# An antibody Fv at the surface of a YCII-related domain

The target was a YCII-related domain-containing protein, possibly represented here by a single domain. The site combined a helical surface with neighbouring strands and loops, and offered both hydrophobic and charged side chains. All structures and binding outcomes described here were computational estimates, and none was measured.

Target sequence: MIIVTFKFKKPLEELLAKFEEHNKFLDEYFANNKFIASGPLEDKTGAIIVVMSDSLEEVKNMMKLDPFCIYDLVDLEFTLFQANKISSNLLSN

Starting Fv: VH: QVQLVQSGAELKKPGSSVKVSCKASGYIIEFNEQNWVKQAPGQGLEWIGRIYGWFDKAHYNQDFKDKATLTVDKSTNTAYMELSSLRSEDTAVYYCARKLSRRLLDWGQGTLVTVSS VL: DIQMTQSPSTLSASVGDRVTITCKASENIKNYLSWYQQKPGKAPKLLIYGASNLQTGVPSRFSGSGSGTDFTLTISSLQPDDFATYYCGQSYSKTLTFGQGTKVEVK

Folding the sequences together gives this model.
């Protein structure tokens, strides 16, 4: 499983201008069960996506399609971990 | 459990204003998108606008940009919609709803606003 | 704005009937289509999202199909609890829009 951390590096107005397109990107990967969860950090410095994949290459290629990455609004950090415990409720959708 | 509880019915005179509240429980309103929907008597659903709590920014249906003002209060986990310069055609039930992904999932019970002279 | 057109406006049906309601978008909305049920004096209730995904807790007699501009809600065997008004709604554009509604009433 891979945690993608977005680090915002542009003013809020530029992020907001691409936010609807970013949401549509997220929607597609939630629909195919590649993304499990996504949301902003409480300190408003970034966001997280939790991805059902063990391939850093696959996840990096997915992120290239995100408008936030296309327009260079964020820096990305990737954390790979072996998910050997997963809630069944989280996987049922 | 997610719940949206709206303020009670309002009887208003033309030219006044009204502020409808929508208190959220089971999620943090600041990190979510709140939507407002109008339903005039015997009519369908009309979207008023949304507020991104995280950005503290609202987007409005063009028909409501001079009528409605959307805000959130982080400290009380409550969304608000203010309707200004009330007229008889503003008589409706107003709903708040949380959008989750591609859907308006969680709805408040509705608030009847009646505008009569 | 994307206009949503439902058919029919009113539908008379009996318990056990197969009911089909259609919704047409004025432009391509991919699968950004939801179906809502509303009973008198109640808030709308989400039934279907993403054109075909059944919301948790919704009976399996409800199904949705379509993509792009043409969408269908089907009730395979109408139950007494299903007499209500149904709305389609799109969330593809920045402005959310709804169909005008379809009232399903007892025959």
């Amino acid at each position: 499983m891979i945690i993608v951390t977005f680090k915002f590096k542009k003013p809020l107005e530029e992020l907001l201008a691409k936010f609807e397109e970013h949401n549509k990107f997220l929607d597609e990967y939630f629909a195919n069960n590649k993304f499990i969860a996504s949301g902003p950090l409480e300190d408003k410095t970034g966001a997280i996506i939790v991805v059902m994949s063990d391939s850093l290459e696959e996840v990096k290629n997915m992120m290239k399609l995100d408008p936030f990455c296309i327009y260079d609004l964020v820096d990305l950090e990737f954390t790979l971990f072996q998910a050997n415990k997963i809630s069944s409720n989280l996987l049922s959708n | 459990q997610v719940q949206l509880v709206q303020s009670g019915a309002e009887l208003k005179k033309p030219g006044s204003s009204v502020k409808v509240s929508c208190k959220a429980s089971g999620y943090i309103i600041e990190f979510n998108e709140q939507n407002w929907v109008k339903q005039a008597p015997g009519q369908g659903l009309e979207w008023i606008g949304r507020i991104y709590g995280w950005f503290d920014k609202a987007h409005y249906n063009q028909d409501f940009k001079d009528k409605a003002t959307l805000t959130v209060d982080k400290s009380t986990n409550t969304a608000y919609m203010e309707l200004s310069s009330l007229r008889s055609e503003d008589t409706a039930v107003y709903y708040c709803a949380r959008k989750l992904s591609r859907r308006l999932l969680d709805w408040g019970q509705g608030t009847l606003v009646t505008v009569s002279s | 704005d994307i206009q949503m057109t439902q058919s029919p406006s009113t539908l008379s049906a009996s318990v056990g009937d197969r009911v089909t309601i259609t919704c047409k978008a004025s432009e391509n909305i991919k699968n950004y289509l939801s179906w809502y049920q509303q009973k008198p004096g109640k808030a709308p209730k989400l039934l279907i999202y993403g054109a075909s995904n059944l919301q948790t807790g919704v009976p399996s007699r409800f199904s949705g199909s379509g993509s792009g501009t043409d969408f269908t809600l089907t009730i395979s065997s109408l139950q007494p609890d299903d007499f209500a008004t149904y709305y389609c709604g799109q969330s593809y554009s920045k402005t959310l829009t709804f169909g005008q509604g379809t009232k399903v009433e007892v025959k």

Residues are numbered sequentially along each chain, without an antibody numbering scheme. H: and L: mark the binder's heavy and light chains, and unprefixed residues belong to the target.

## The heavy chain at P40, E42 and K44

The first trial, H:F31->A, removed a CDR-H1 ring that rested against P40 and E42. The variant scored about level with the starting design and was not kept. Alanine still reached P40 but lost E42, and a hydrogen bond from L:Y49 to N93 also disappeared. Neither contact seemed essential.

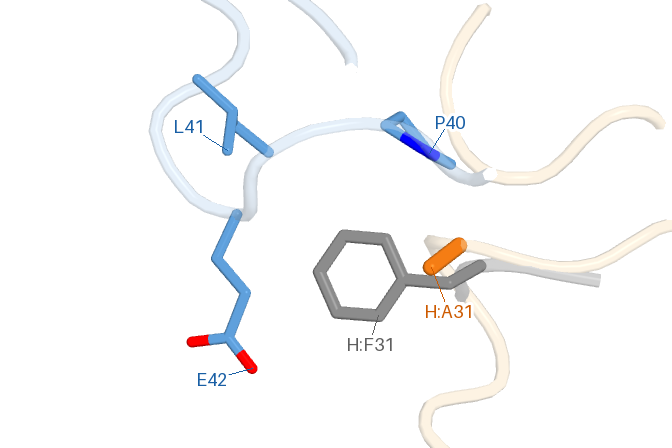
H:F31->A beside P40, L41 and E42, with the old side chain in gray, the new one in orange and the target's residues in blue. In every panel, a dashed line is a polar contact in that particular model; a bond that most other predictions lack is treated as absent in the text.

In CDR-H2, H:W54->Y replaced a tryptophan that lay against F8, P40 and K44 and made a backbone hydrogen bond with K44. It scored above the start and became the best design so far. Tyrosine preserved all these contacts, so they did not explain the gain, although the smaller ring may have fitted more comfortably.

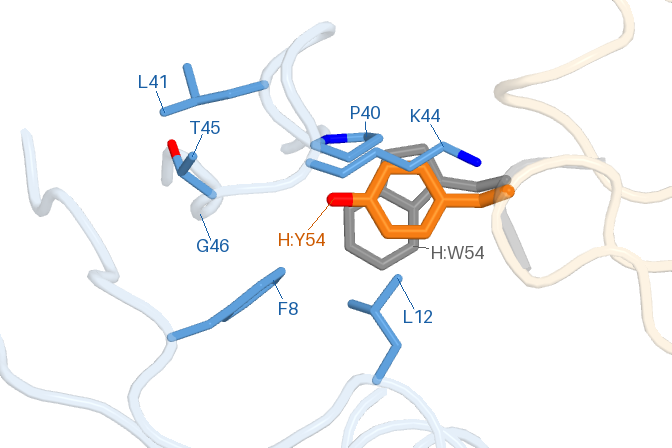
H:W54->Y with F8, L12, P40, L41 and K44.

## The light chain and CDR-H3

L:S52->T altered a CDR-L2 residue that had no lasting contact with the target. The design scored essentially the same, and serine stayed. Threonine made no steady contact either, which probably left its extra methyl group with little to do.

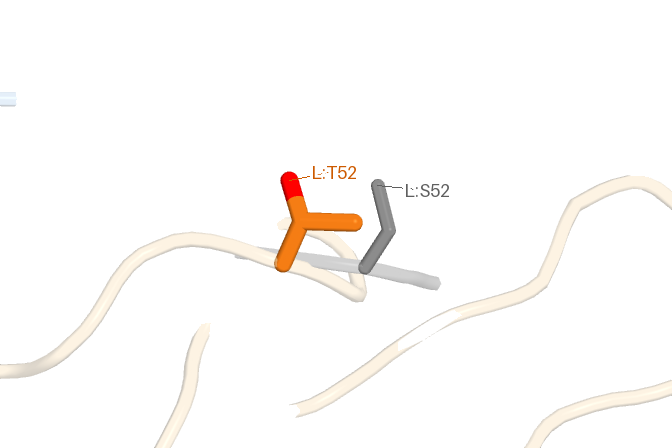
L:S52->T, with no target residue near enough to be drawn.

The next trial paired H:N32->F, at a CDR-H1 position without steady target contact, with H:R102->S, which shortened a CDR-H3 side chain lying against D27. The pair scored above the best design so far, and both mutations were carried forward. H:S102 donated a hydrogen bond to D27, H:F32 remained out of contact, and H:Y54 lost touch with F8. A short hydroxyl side chain may have suited the carboxylate better than a flexible arginine that only leaned on it, but neither mutation was tested alone.

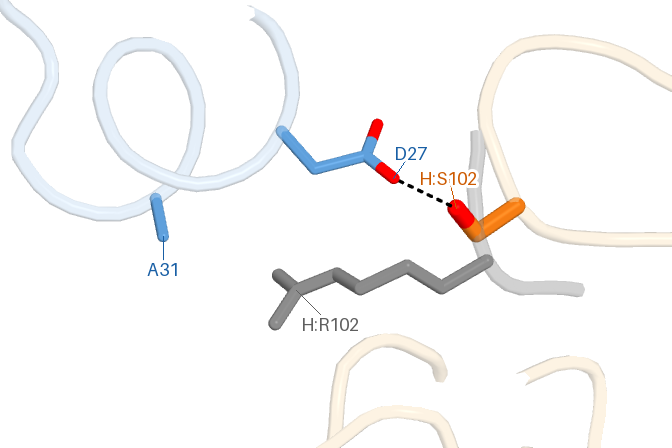
H:R102->S beside D27 and A31.

In CDR-L1, L:N31->K changed a residue that only grazed the target's A31. This variant scored on a par with the best design so far and was set aside. The lysine found no stable partner, so its charge apparently added little.

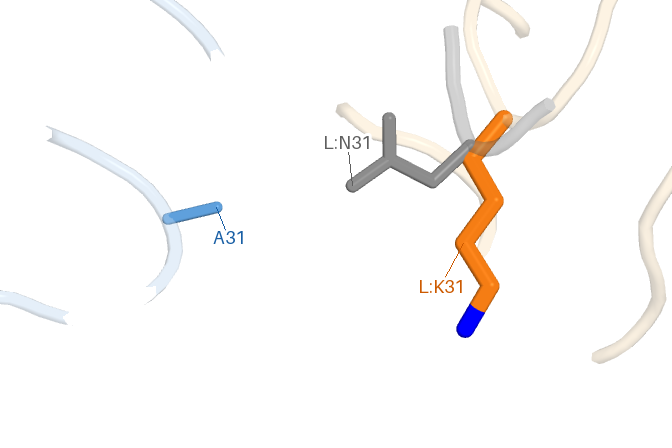
L:N31->K near the target's A31.

That same peripheral asparagine was changed by L:N31->F, together with H:F31->W, which enlarged the ring on P40 and E42. The combination scored below the best design so far. Tryptophan kept both contacts, and L:F31 spread over D27, E28 and A31. New hydrogen bonds joined H:Y52 to E20 and L:Y32 to the K24 backbone, but H:S102 and L:Y32 both lost their bonds to D27. Covering acidic residues with a nonpolar ring while stripping D27 of its partners may have been costly, though the tryptophan could also have contributed.

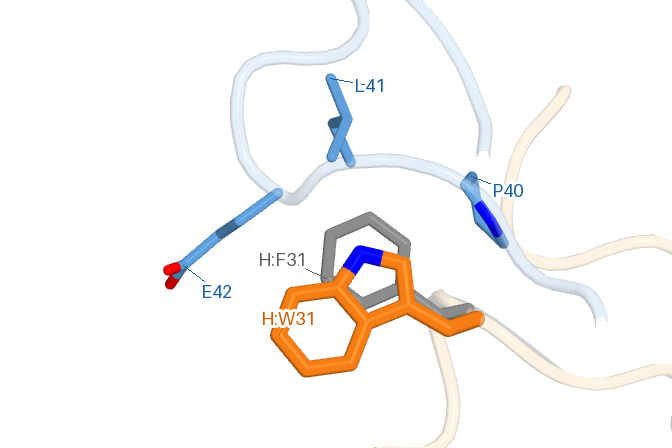
H:F31->W beside P40, L41 and E42.

## CDR-H2 and the hydrophobic patch

H:F31->Y added a hydroxyl to the ring at P40 and E42, while H:F55->V shrank a CDR-H2 residue that covered L12, L16 and F19. This design also scored below the best so far. H:Y31 retained only E42, valine no longer reached F19, and the binder shifted. H:Y54 gained hydrogen bonds to the L41 and K44 backbone and H:K57 met E13, but the H:E30 salt bridge to K44, the H:Y54 contact with L12 and the L:Y32 bond to D27 were lost. Valine may have been too short for the patch, although its effect was not isolated.

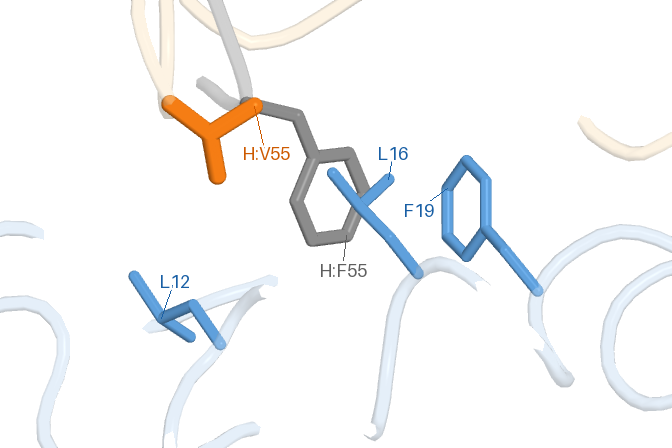
H:F55->V with L12, L16 and F19.

Two tyrosines were then replaced at once. H:Y54->S removed the ring that by now lay on L12, P40 and K44, and L:Y32->R removed a CDR-L1 ring that rested on K24 and D27 and hydrogen-bonded to D27. The variant scored far below the best design so far, and no reliable binding arrangement was predicted. Losing aromatic packing on both sides of the site was a plausible cause, and arginine's potential attraction to D27 did not rescue the design.

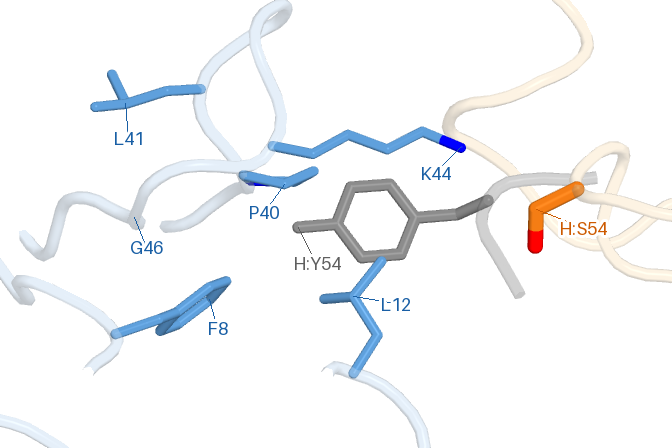
H:Y54->S, laid onto the earlier design's pose, with F8, L12, P40 and K44.

H:F55->L, made alone, exchanged the ring on L12, L16 and F19 for a branched aliphatic side chain. It scored below the best design so far. Leucine touched only F19, and H:Y54 lost L12. Additional hydrogen bonds, from H:Y54 to the L41 backbone and from L:Y32 to the K24 backbone, did not make up the difference. Hydrophobicity alone thus seemed insufficient, and the breadth of the phenyl ring probably mattered for spanning the patch.

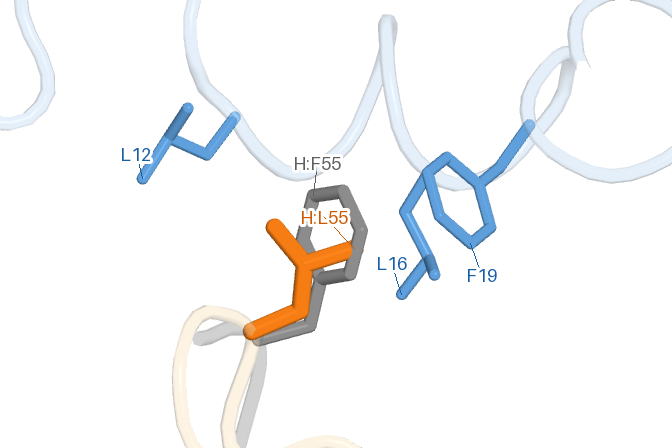
H:F55->L with L12, L16 and F19.

## The heavy-chain loops and the rim of the site

H:I28->F enlarged a CDR-H1 residue that just brushed E42, and H:S102->Y replaced the serine bonded to D27. Together they scored below the best design so far. H:F28 remained marginal, H:Y102 lay against D27 without the hydrogen bond, and H:Y54 traded L12 for F8. As with the original arginine, a large residue at H:102 seemed a poorer partner for D27 than serine, though each comparison involved a second mutation.

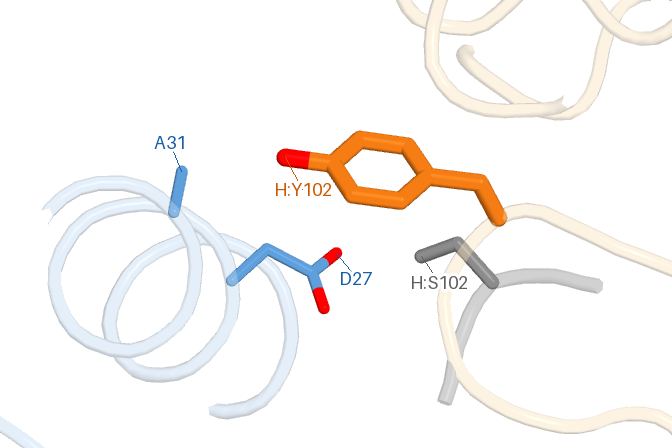
H:S102->Y beside D27 and A31.

Another trial combined H:I28->V, at the same fringe of E42, with H:Y54->F, which took the hydroxyl off the ring at L12, P40 and K44. The result scored about even with the best design so far and was not adopted. Valine still only skimmed E42, while phenylalanine kept the tyrosine's contacts, including the backbone hydrogen bond with K44, and added F8. This suggested that the hydroxyl was dispensable.

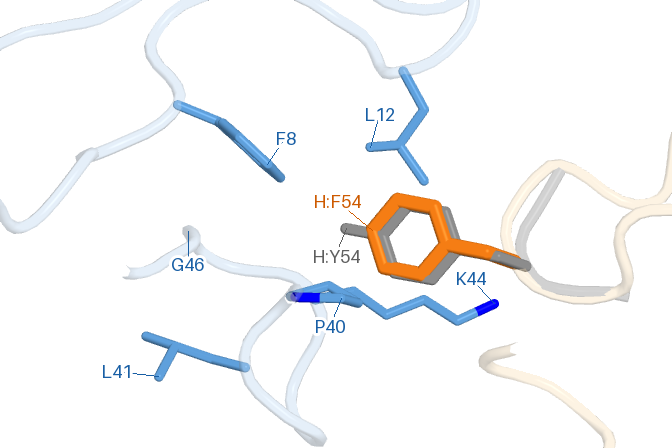
H:Y54->F, from the variant also carrying H:I28->V, with F8, L12, P40 and K44.

H:Y54->F was tried again, now with L:S93->N at a CDR-L3 position lacking steady target contact. Once more the design scored roughly level, and both original residues stayed. H:F54 made the same contacts as in the previous trial, the asparagine found no partner, and L:Y92 stopped packing against K24. The repetition supported the view that the ring did the useful work at H:54.

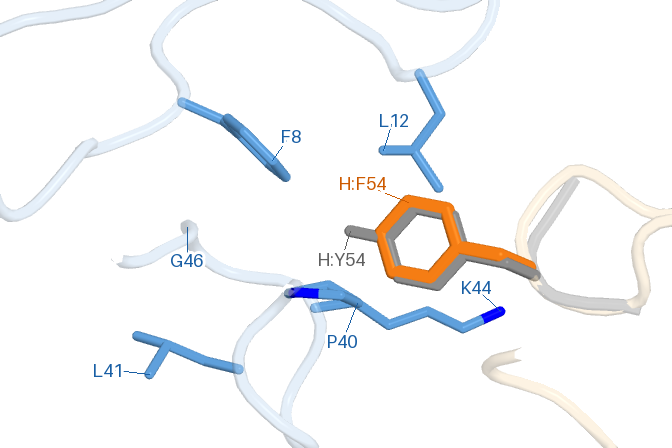
H:Y54->F, from the variant also carrying L:S93->N, with F8, L12, P40 and K44.

H:L100->F and H:S101->N changed adjacent CDR-H3 residues, neither of which then held a steady contact with the target. The pair scored above the best design so far and was carried forward. Neither new side chain engaged the target, while H:Y54 moved from L12 back to F8 and H:F31 lost P40. These contacts offered no clear explanation, although an effect on the loop's shape was possible.

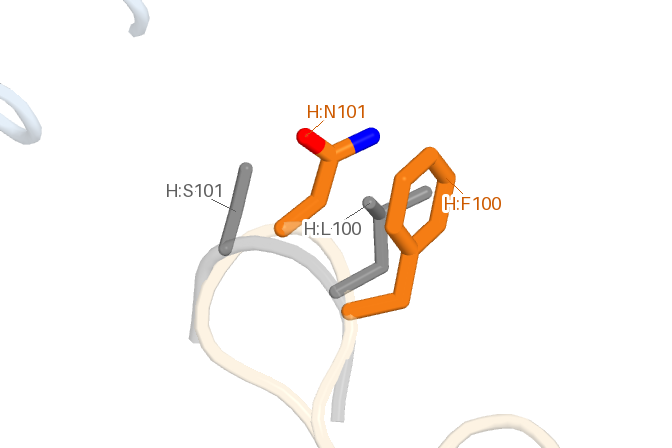
H:S101->N and H:L100->F, with no target residue near enough to be drawn.

## CDR-H1 and CDR-H2 across the site

H:F31->R and H:Y54->D introduced charges in place of the ring touching E42 and the ring on F8, P40 and K44. The design scored far below the best so far, and its placement on the target could not be predicted with confidence. Although each charge was opposite to that of a nearby target residue, aspartate was probably ill suited to the nonpolar surface of F8 and P40. The arginine's share remained unknown.

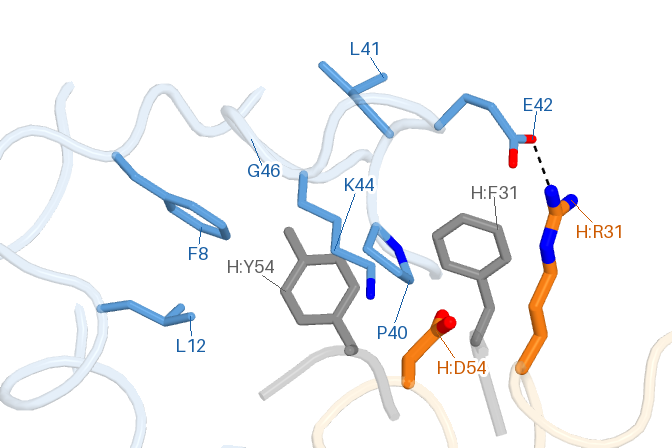
H:Y54->D and H:F31->R with F8, P40, E42 and K44.

H:Y54->H, on its own, placed an imidazole where tyrosine had met F8, P40 and K44. It scored far below the best design so far. Histidine kept P40 and K44 but lost F8 and the backbone hydrogen bond. Aromaticity was apparently not enough, since this smaller, more polar ring did not substitute for tryptophan, tyrosine or phenylalanine.

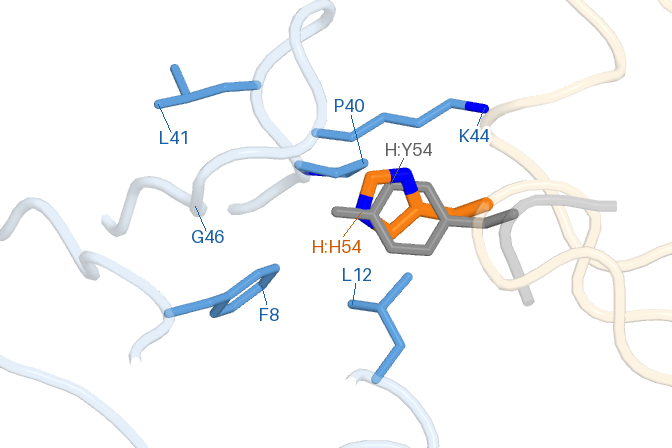
H:Y54->H with F8, L12, P40 and K44.

H:F31->I replaced the ring beside E42, and H:F55->P replaced the one now spanning L12, L15, L16 and F19. This variant scored far below the best design so far and gave no dependable model of the complex. Proline may both have uncovered the patch and distorted CDR-H2, although isoleucine could not be excluded as a cause.

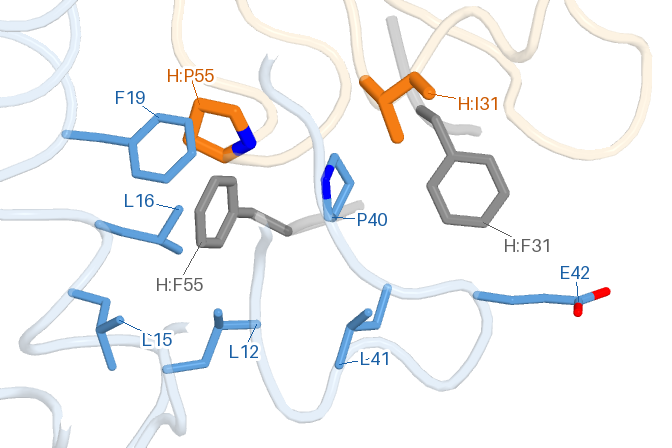
H:F55->P and H:F31->I with L12, L15, L16, F19, P40 and E42.

## What the predictions favored at this site

The best design overall carried H:N32->F, H:W54->Y, H:L100->F, H:S101->N and H:R102->S, with the light chain unchanged. It scored far above the start, and its predicted interface was of moderate confidence.

Final Fv: VH: QVQLVQSGAELKKPGSSVKVSCKASGYIIEFFEQNWVKQAPGQGLEWIGRIYGYFDKAHYNQDFKDKATLTVDKSTNTAYMELSSLRSEDTAVYYCARKFNSRLLDWGQGTLVTVSS VL: DIQMTQSPSTLSASVGDRVTITCKASENIKNYLSWYQQKPGKAPKLLIYGASNLQTGVPSRFSGSGSGTDFTLTISSLQPDDFATYYCGQSYSKTLTFGQGTKVEVK

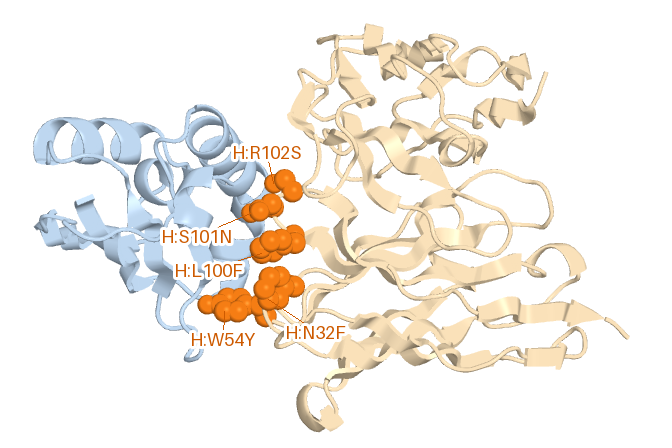
The final complex, with the target in pale blue, the binder in pale orange and the side chains that differ from the start as orange spheres.

The predictions favored two neighbouring rings in CDR-H2: tyrosine or phenylalanine at H:54, against F8, P40 and K44, and phenylalanine at H:55, across L12, L15, L16 and F19. At D27 they favored hydrogen-bond donors, with a small serine at H:102 and tyrosine at L:32. The final model also placed H:Y52 on F19 and L:Y92 on K24, with salt bridges from H:E30 to K44 and from H:R50 to E20, though these positions were never varied. H:31 tolerated alanine, and modest changes at the light-chain rim mattered little.

On this evidence, the changes to avoid were small or charged residues and histidine at H:54, aliphatic residues or proline at H:55, and, less certainly, bulky side chains that displaced the hydrogen bonds to D27.